Mutating an antibody Fv against a Chryseobacterium four helix bundle protein

The binder covers a mostly helical surface in the C-terminal part of a four helix bundle protein from Chryseobacterium, where acidic side chains and asparagines lie among leucines and aromatic rings. The structures and binding effects described here may be plausible, but all are computed and none is measured.

Target sequence: MRDYKRYETWKMTHELVKEIYTISENFPKSELFGLTSQIRRASVSTPTNIAEGCGRSTDKEFARFLEISIGSTNETEYLLFLACDLGFCSEDNLLYLNPKLNIVRQKLIQLRKRLLNNN

Starting Fv: VH: QVQLVQSGAEVKKPGSSVKVSCKASGYTFTDRSINWVRQAPGQGLEYLGIIFAKLDRTNYNEKFKGRVTITADKSTSTAYMELSSLRSEDTAVYYCARNSFKPGYLFLGLAVWGQGTMVTVSS VL: DVVMTQSPLSLPVTLGQPASISCRSSQSLENSLGNNYLYWFQQRPGQSPRRLIYQASNRASGVPDRFSGSGSGTDFTLKISRVEAEDVGVYYCMQQFQFPPTFGQGTKLEIK

Here is the predicted structure of the unmutated complex.
Amino acid sequence: MRDYKRYETWKMTHELVKEIYTISENFPKSELFGLTSQIRRASVSTPTNIAEGCGRSTDKEFARFLEISIGSTNETEYLLFLACDLGFCSEDNLLYLNPKLNIVRQKLIQLRKRLLNNN
Amino acid sequence: QVQLVQSGAEVKKPGSSVKVSCKASGYTFTDRSINWVRQAPGQGLEYLGIIFAKLDRTNYNEKFKGRVTITADKSTSTAYMELSSLRSEDTAVYYCARNSFKPGYLFLGLAVWGQGTMVTVSS
Amino acid sequence: DVVMTQSPLSLPVTLGQPASISCRSSQSLENSLGNNYLYWFQQRPGQSPRRLIYQASNRASGVPDRFSGSGSGTDFTLKISRVEAEDVGVYYCMQQFQFPPTFGQGTKLEIK
Repeated sequence: MRDYKRYETWKMTHELVKEIYTISENFPKSELFGLTSQIRRASVSTPTNIAEGCGRSTDKEFARFLEISIGSTNETEYLLFLACDLGFCSEDNLLYLNPKLNIVRQKLIQLRKRLLNNN
Repeated sequence: QVQLVQSGAEVKKPGSSVKVSCKASGYTFTDRSINWVRQAPGQGLEYLGIIFAKLDRTNYNEKFKGRVTITADKSTSTAYMELSSLRSEDTAVYYCARNSFKPGYLFLGLAVWGQGTMVTVSS
Repeated sequence: DVVMTQSPLSLPVTLGQPASISCRSSQSLENSLGNNYLYWFQQRPGQSPRRLIYQASNRASGVPDRFSGSGSGTDFTLKISRVEAEDVGVYYCMQQFQFPPTFGQGTKLEIK
């Protein structure tokens, strides 16, 4: 069984989740069960699907979970853009976080491609 | 009018440190990040790092992590870049540059540049 | 780090003729929303860099319309439709898609 903690990409997504929780603490209280909940859930889904995939027996199934992680990264990017568009966070938050999301997405795509090409 | 005015040229010995200032005017200082870029004589551009003054965040190019420190003084609208353990290959013009954007999240990149600060490291 | 490769590195051009500079990145600069985080700068002799193009194809304010940018993903081009004497300098592409931002090696444009 794979150890998800050994994947640099998992470590990066874990740190991104912490940043998302920090930024979303400043969202309006009225959004606690709205956008705040949505962006936190999307960001958490990325590392949790890496961890879930590591528990699977085949590279094909692991790759399937990485596909979900890639989608969750895209969702997080959109929700962060939406939060900024609504005035809940600043463009500096996007400038700070978007490059990190881009690295994560690229690494997930490459890892998934490698798993599928080895089979 | 947005301006970034840097401190004057410096001559330093190997092993010492240099601190270059970048005074911003024409906008609310904390509303935009300040980036640092250098250019060795006859060479291309090399990115050092960024400070987000409103967020109290910095990010450094790993090549320089441990030697570069970027700070800001909000009361004087001034960013600082300090490079320690100087070597002869650190001889360069050091620039500060500000990010900009338009509504609709069009990131305009490094829109405004300082005039540059020549730092010469020689024994 | 994302590697940015420019070609040519030296570009002698006859006044009034077109010029074209290529920039290639080691990975895509396009986000999930279709934005390309590629920027072009001009550095005239003795001056600070000046932004020409942002997000691959958008001309910066005050930049003459003879400058245009195109491309997406990993392949980008800066074009000057008719080179003028003041266009002499070094041109750099830069990505701001991943940290750290990285620059191409520069293309020195000269009038022959």

Binder residues are marked HC for the heavy chain or LC for the light chain, and unmarked residues belong to the target. Numbering is sequential along each chain and follows no antibody scheme.

In trial 1, HC D31F/LC Q98N weakens predicted binding to the target. In the starting design, HC Asp31 in CDR-H1 only grazes the target's Asp92, while LC Gln98 in CDR-L3 rests against Ile103. The variant cannot be placed reliably on the target, so its contacts offer no explanation, and either mutation could be responsible. The starting design remains the running best.

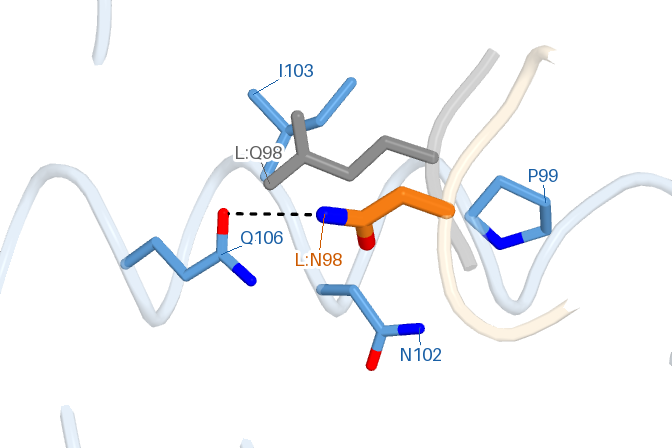
LC Q98N beside target Asn102 and Ile103, with the old side chain gray, the new one orange and target residues blue. Only one of the repeated predictions is pictured each time, with dashes for its possible hydrogen bonds; some don't hold up in repeat predictions, and the text doesn't count them.

For trial 2, LC L33M/Q98L, predicted binding is higher. In CDR-L1, LC Met33 keeps the leucine's contact with Phe81 and also reaches Glu77. LC Leu98 lies against both Asn102 and Ile103, where glutamine meets only Ile103. Flexible methionine and nonpolar leucine plausibly fit these patches more closely. CDR-H3 also adjusts, with HC Leu106 replacing HC Tyr105 against Phe81. Both mutations are carried forward.

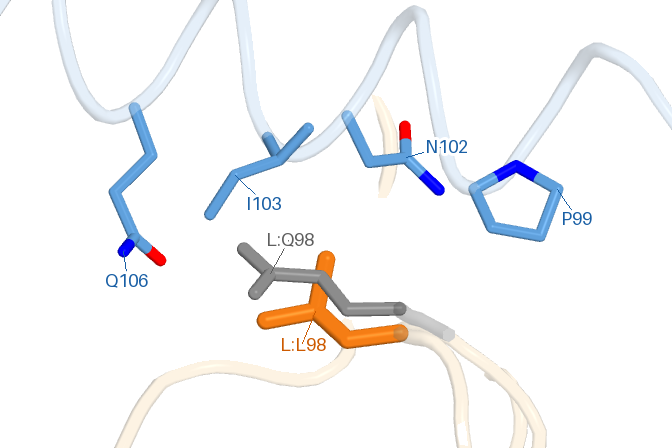
LC Q98L with target Pro99, Asn102, Ile103 and Gln106.

In trial 3, HC R57H/LC Y37N makes the modelled binder about as sticky as the running best. Histidine at HC position 57, in CDR-H2, stays against Tyr96 but gives up the arginine's salt bridge to Glu19. LC Asn37 loses the tyrosine's faint contact with Asn98. These contacts may be dispensable, or new ones from HC Tyr105 to Glu77, Phe81 and Leu94 may compensate. Neither mutation is kept.

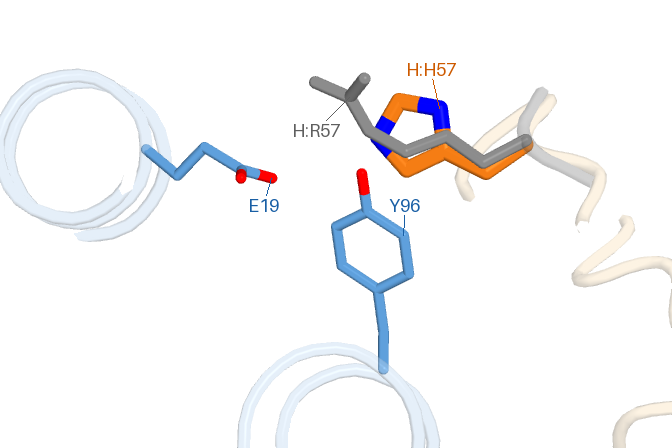
HC R57H with target Glu19 and Tyr96.

Introducing HC D31K/LC N31R in trial 4 sharply lowers predicted affinity. Beforehand, HC Asp31 brushes Asp92, and LC Asn31 brushes Glu77 and Asn102. Positive charges might seem suited to the two acidic residues, yet the variant has no dependable binding arrangement, and the cause is unresolved. The running best stands.

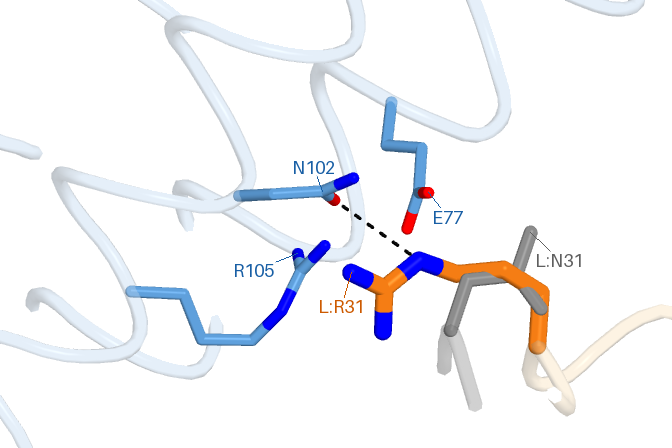
LC N31R with target Glu77, Asn102 and Arg105.

In trial 5, HC A53L strengthens predicted binding. The alanine in CDR-H2 has no consistent target contact, whereas HC Leu53 and its neighbour HC Lys54 both hydrogen-bond to Asp92 through their backbones. The leucine therefore probably helps by settling the loop against the aspartate. LC Met33 also gains contact with Tyr78. The mutation joins the running best.

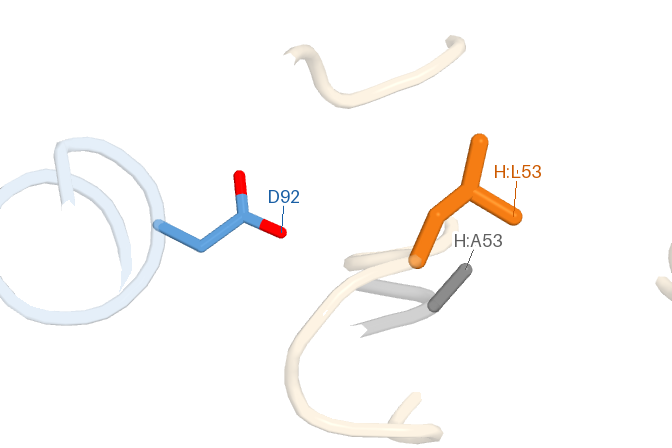
HC A53L with target Asp92.

For trial 6, HC R57S/LC F99K, computed binding is roughly steady. The serine loses the Glu19 salt bridge and the hydrogen bond to Tyr96, whose ring it scarcely reaches. LC Lys99 meets Pro99 more fully than the phenylalanine does, and LC Gln27 gains a hydrogen bond to Gln106. Such gains may offset the losses, which include heavy-chain links to Glu91 and Asp85. The pair is set aside.

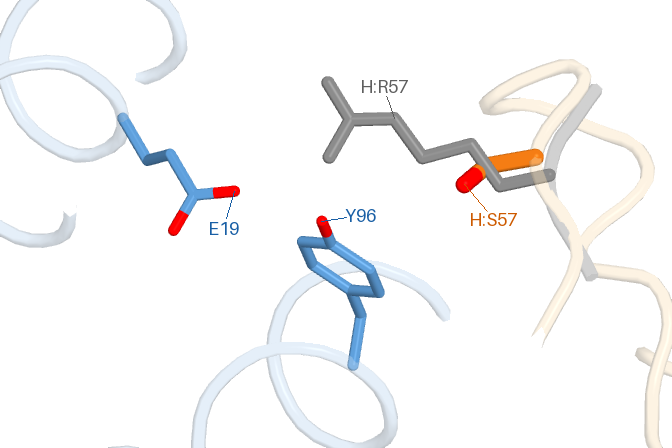
HC R57S with target Glu19 and Tyr96.

In trial 7, HC L55P/LC N31R renders the modelled binder far less sticky. In the running best, HC Leu55 lies across Asp92, Asn93 and Tyr96, and LC Asn31 hydrogen-bonds to Glu77. The variant yields no trustworthy pose. Proline could distort CDR-H2, and arginine could crowd CDR-L1. LC N31R is shared with trial 4, which makes it suspect without isolating it. Both mutations are dropped.

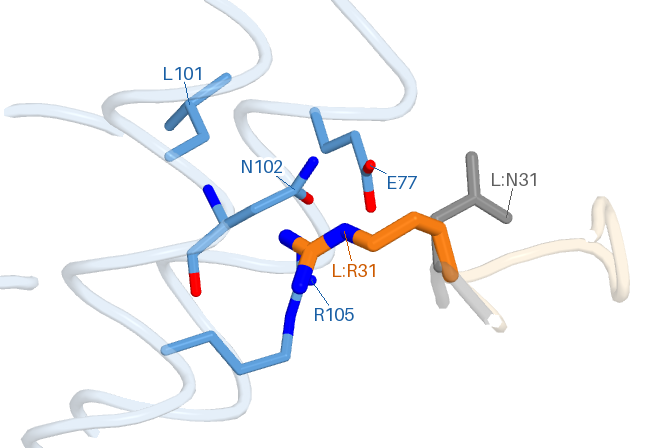
LC N31R laid onto the earlier design's pose, with target Glu77, Leu101, Asn102 and Arg105.

Introducing HC G104W/LC N31G in trial 8 lowers expected affinity. The backbone hydrogen bond from HC Gly104 to Asp85 disappears, and the bulky tryptophan finds no lasting contact. LC Gly31 has no side chain to bond with Glu77, and the LC Ser32 backbone lets go of that residue too. Losing polar contacts at both sites plausibly explains the decline. The running best is unchanged.

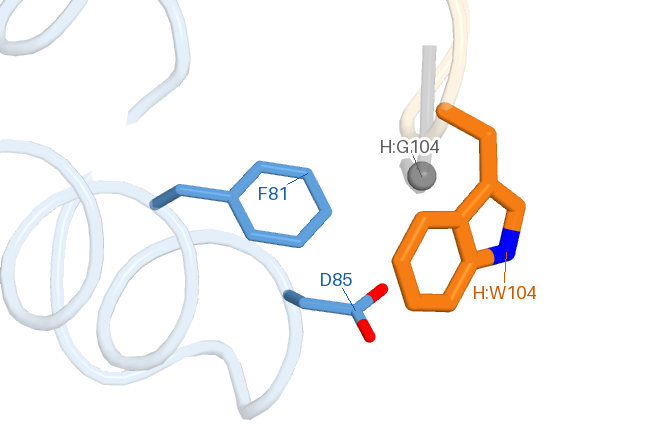
HC G104W with target Phe81 and Asp85.

In trial 9, HC F101Y leaves predicted binding essentially unchanged. Either ring at this CDR-H3 position sits against Glu91 and Leu94. The added hydroxyl finds no evident partner, and the HC Gly104 bond to Asp85 is lost. The variant is not adopted.

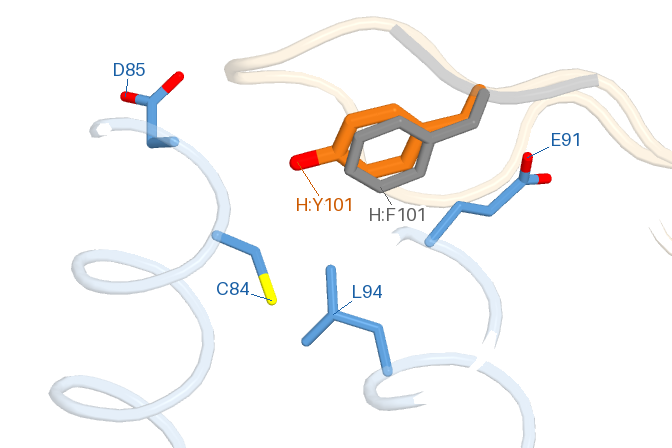
HC F101Y with target Cys84, Asp85, Glu91 and Leu94.

For trial 10, HC F52I/N99V, predicted binding is much lower. HC Phe52 spans Asp92, Leu95 and Tyr96, and HC Asn99 also meets Leu95. Neither replacement reaches that leucine, and the valine only skims Asp92. The backbone bonds from HC Leu53 and HC Lys54 to Asp92 vanish as well. Together, the branched side chains seem to uncover Leu95 and unseat CDR-H2. Both are discarded.

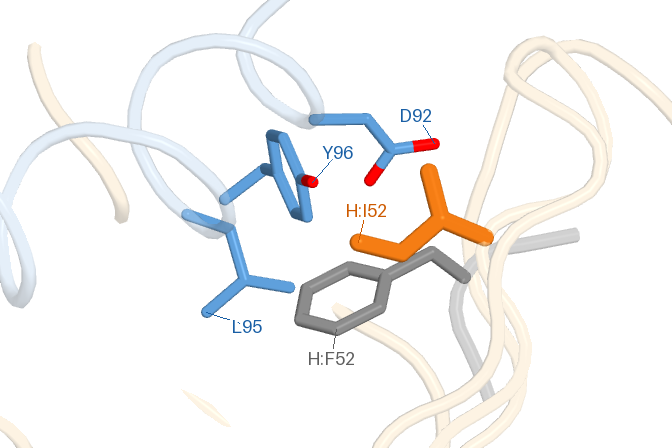
HC F52I with target Asp92, Leu95 and Tyr96.

In trial 11, the reversion LC L98Q makes the modelled binder less sticky. Glutamine keeps the contact with Ile103 but loses the one with Asn102. This single change shows that leucine contributes in its own right, probably through closer nonpolar packing along the helix. LC Leu98 stays.

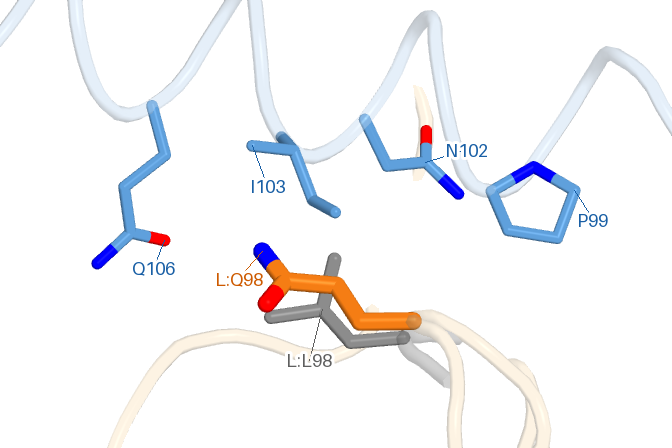
LC L98Q with target Pro99, Asn102, Ile103 and Gln106.

Introducing HC R32H/F101Y in trial 12 raises predicted affinity. In CDR-H1, HC His32 trades the arginine's salt bridge with Glu91 for a hydrogen bond and close packing. HC Tyr101 keeps the ring's contacts with Glu91 and Leu94 and adds a backbone hydrogen bond to Glu91, while HC Tyr105 engages Glu77 and Phe81. Since HC F101Y alone is neutral, the gain likely comes from the histidine or from the combination. Both enter the running best.

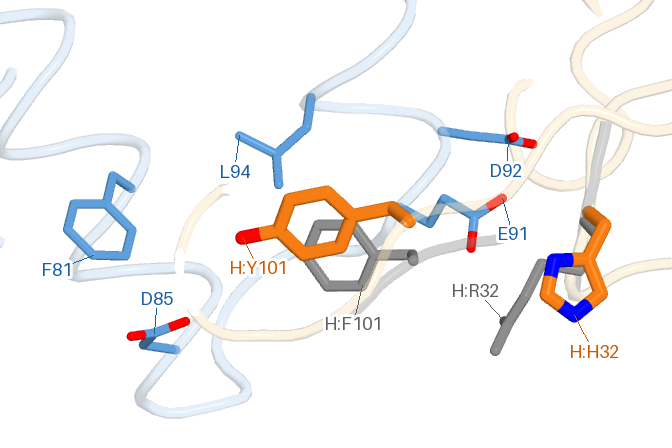
HC R32H/F101Y with target Asp85, Glu91, Asp92 and Leu94.

In trial 13, HC F107L/LC Y37S strengthens computed binding. HC Leu107 holds Leu94 and Leu95 but gives up the phenylalanine's contact with Asn98, and LC Ser37 loses the tyrosine's hydrogen bond to that same residue. HC Tyr105 leaves Glu77 and Phe81, but backbone bonds form from HC Ser33 to Glu91 and from LC Ser32 to Glu77. Smaller side chains may let the neighbouring loops seat better, though neither mutation is tested alone. Both are carried forward.

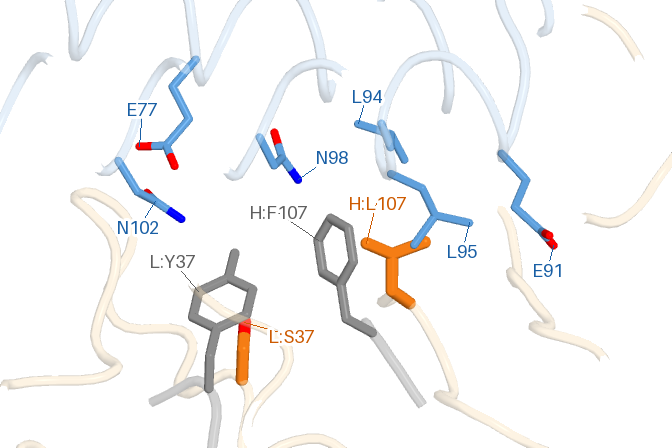
HC F107L/LC Y37S with target Glu77, Glu91, Leu94, Leu95 and Asn98.

For trial 14, HC R57I/LC F99L, predicted binding is about level. Isoleucine still leans on Tyr96, without the arginine's hydrogen bond or its salt bridge to Glu19. LC Leu99 firms up a marginal contact with Pro99, and LC Gln27 bonds to Gln106. Once again the salt bridge appears replaceable. The running best stays as it is.

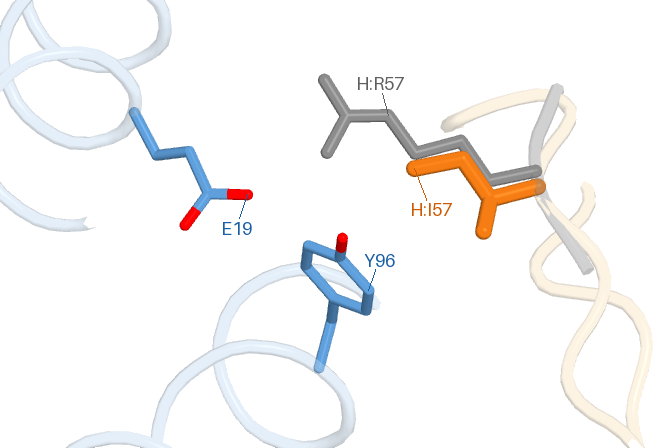
HC R57I with target Glu19 and Tyr96.

In trial 15, HC L107I/LC N31S leaves the modelled binder hardly more or less sticky. Isoleucine covers Leu94 and Leu95 as leucine does. LC Ser31 loses the asparagine's hydrogen bond to Glu77 and only grazes that residue and Arg105. New hydrogen bonds from HC Tyr101 to the Cys84 backbone and from LC Gln27 to Gln106 may make up the difference. Neither mutation is retained.

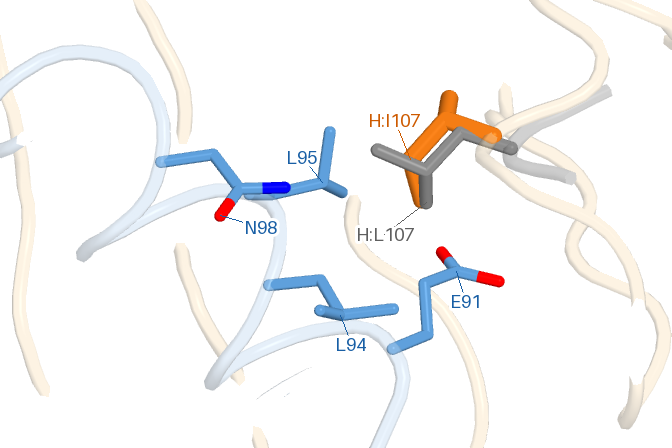
HC L107I with target Glu91, Leu94, Leu95 and Asn98.

The best design overall comes from trial 13 and carries HC R32H/A53L/F101Y/F107L and LC L33M/Y37S/Q98L. It is predicted to bind far better than the starting Fv, with a confidently modelled interface.

Final Fv: VH: QVQLVQSGAEVKKPGSSVKVSCKASGYTFTDHSINWVRQAPGQGLEYLGIIFLKLDRTNYNEKFKGRVTITADKSTSTAYMELSSLRSEDTAVYYCARNSYKPGYLLLGLAVWGQGTMVTVSS VL: DVVMTQSPLSLPVTLGQPASISCRSSQSLENSMGNNSLYWFQQRPGQSPRRLIYQASNRASGVPDRFSGSGSGTDFTLKISRVEAEDVGVYYCMQQFLFPPTFGQGTKLEIK

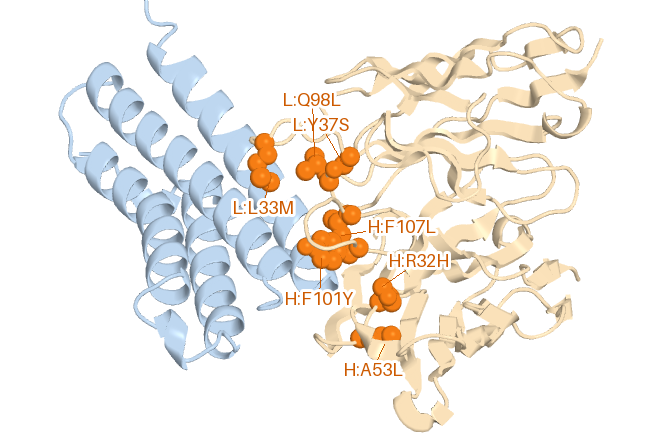
The final complex, with the target pale blue, the binder pale orange and side chains that differ from the start as orange spheres.

The predictions favor a binder that covers this target's nonpolar side chains and meets its acidic ones with hydrogen bonds. On the heavy chain, that means an aromatic HC Phe52 over Leu95 and Tyr96, supported by HC Leu55 and HC Asn99, with leucine or isoleucine at HC position 107 against Leu94 and Leu95. HC His32 paired with HC Tyr101 holds Glu91, and with HC Leu53 in place the CDR-H2 backbone holds Asp92. On the light chain, the favored arrangement has small polar residues at positions 31 and 32 beside Glu77, LC Met33 against Tyr78 and Phe81, and nonpolar LC Leu98 against Asn102 and Ile103. HC position 57 and LC position 99 appear tolerant, and contacts with Glu19 and Asn98 seem optional.

The predictions disfavor glutamine at LC position 98. On the weaker evidence of paired mutations, they also argue against arginine or glycine at LC position 31, phenylalanine or lysine at HC position 31, proline at HC position 55, tryptophan at HC position 104, and changes that uncover Leu95.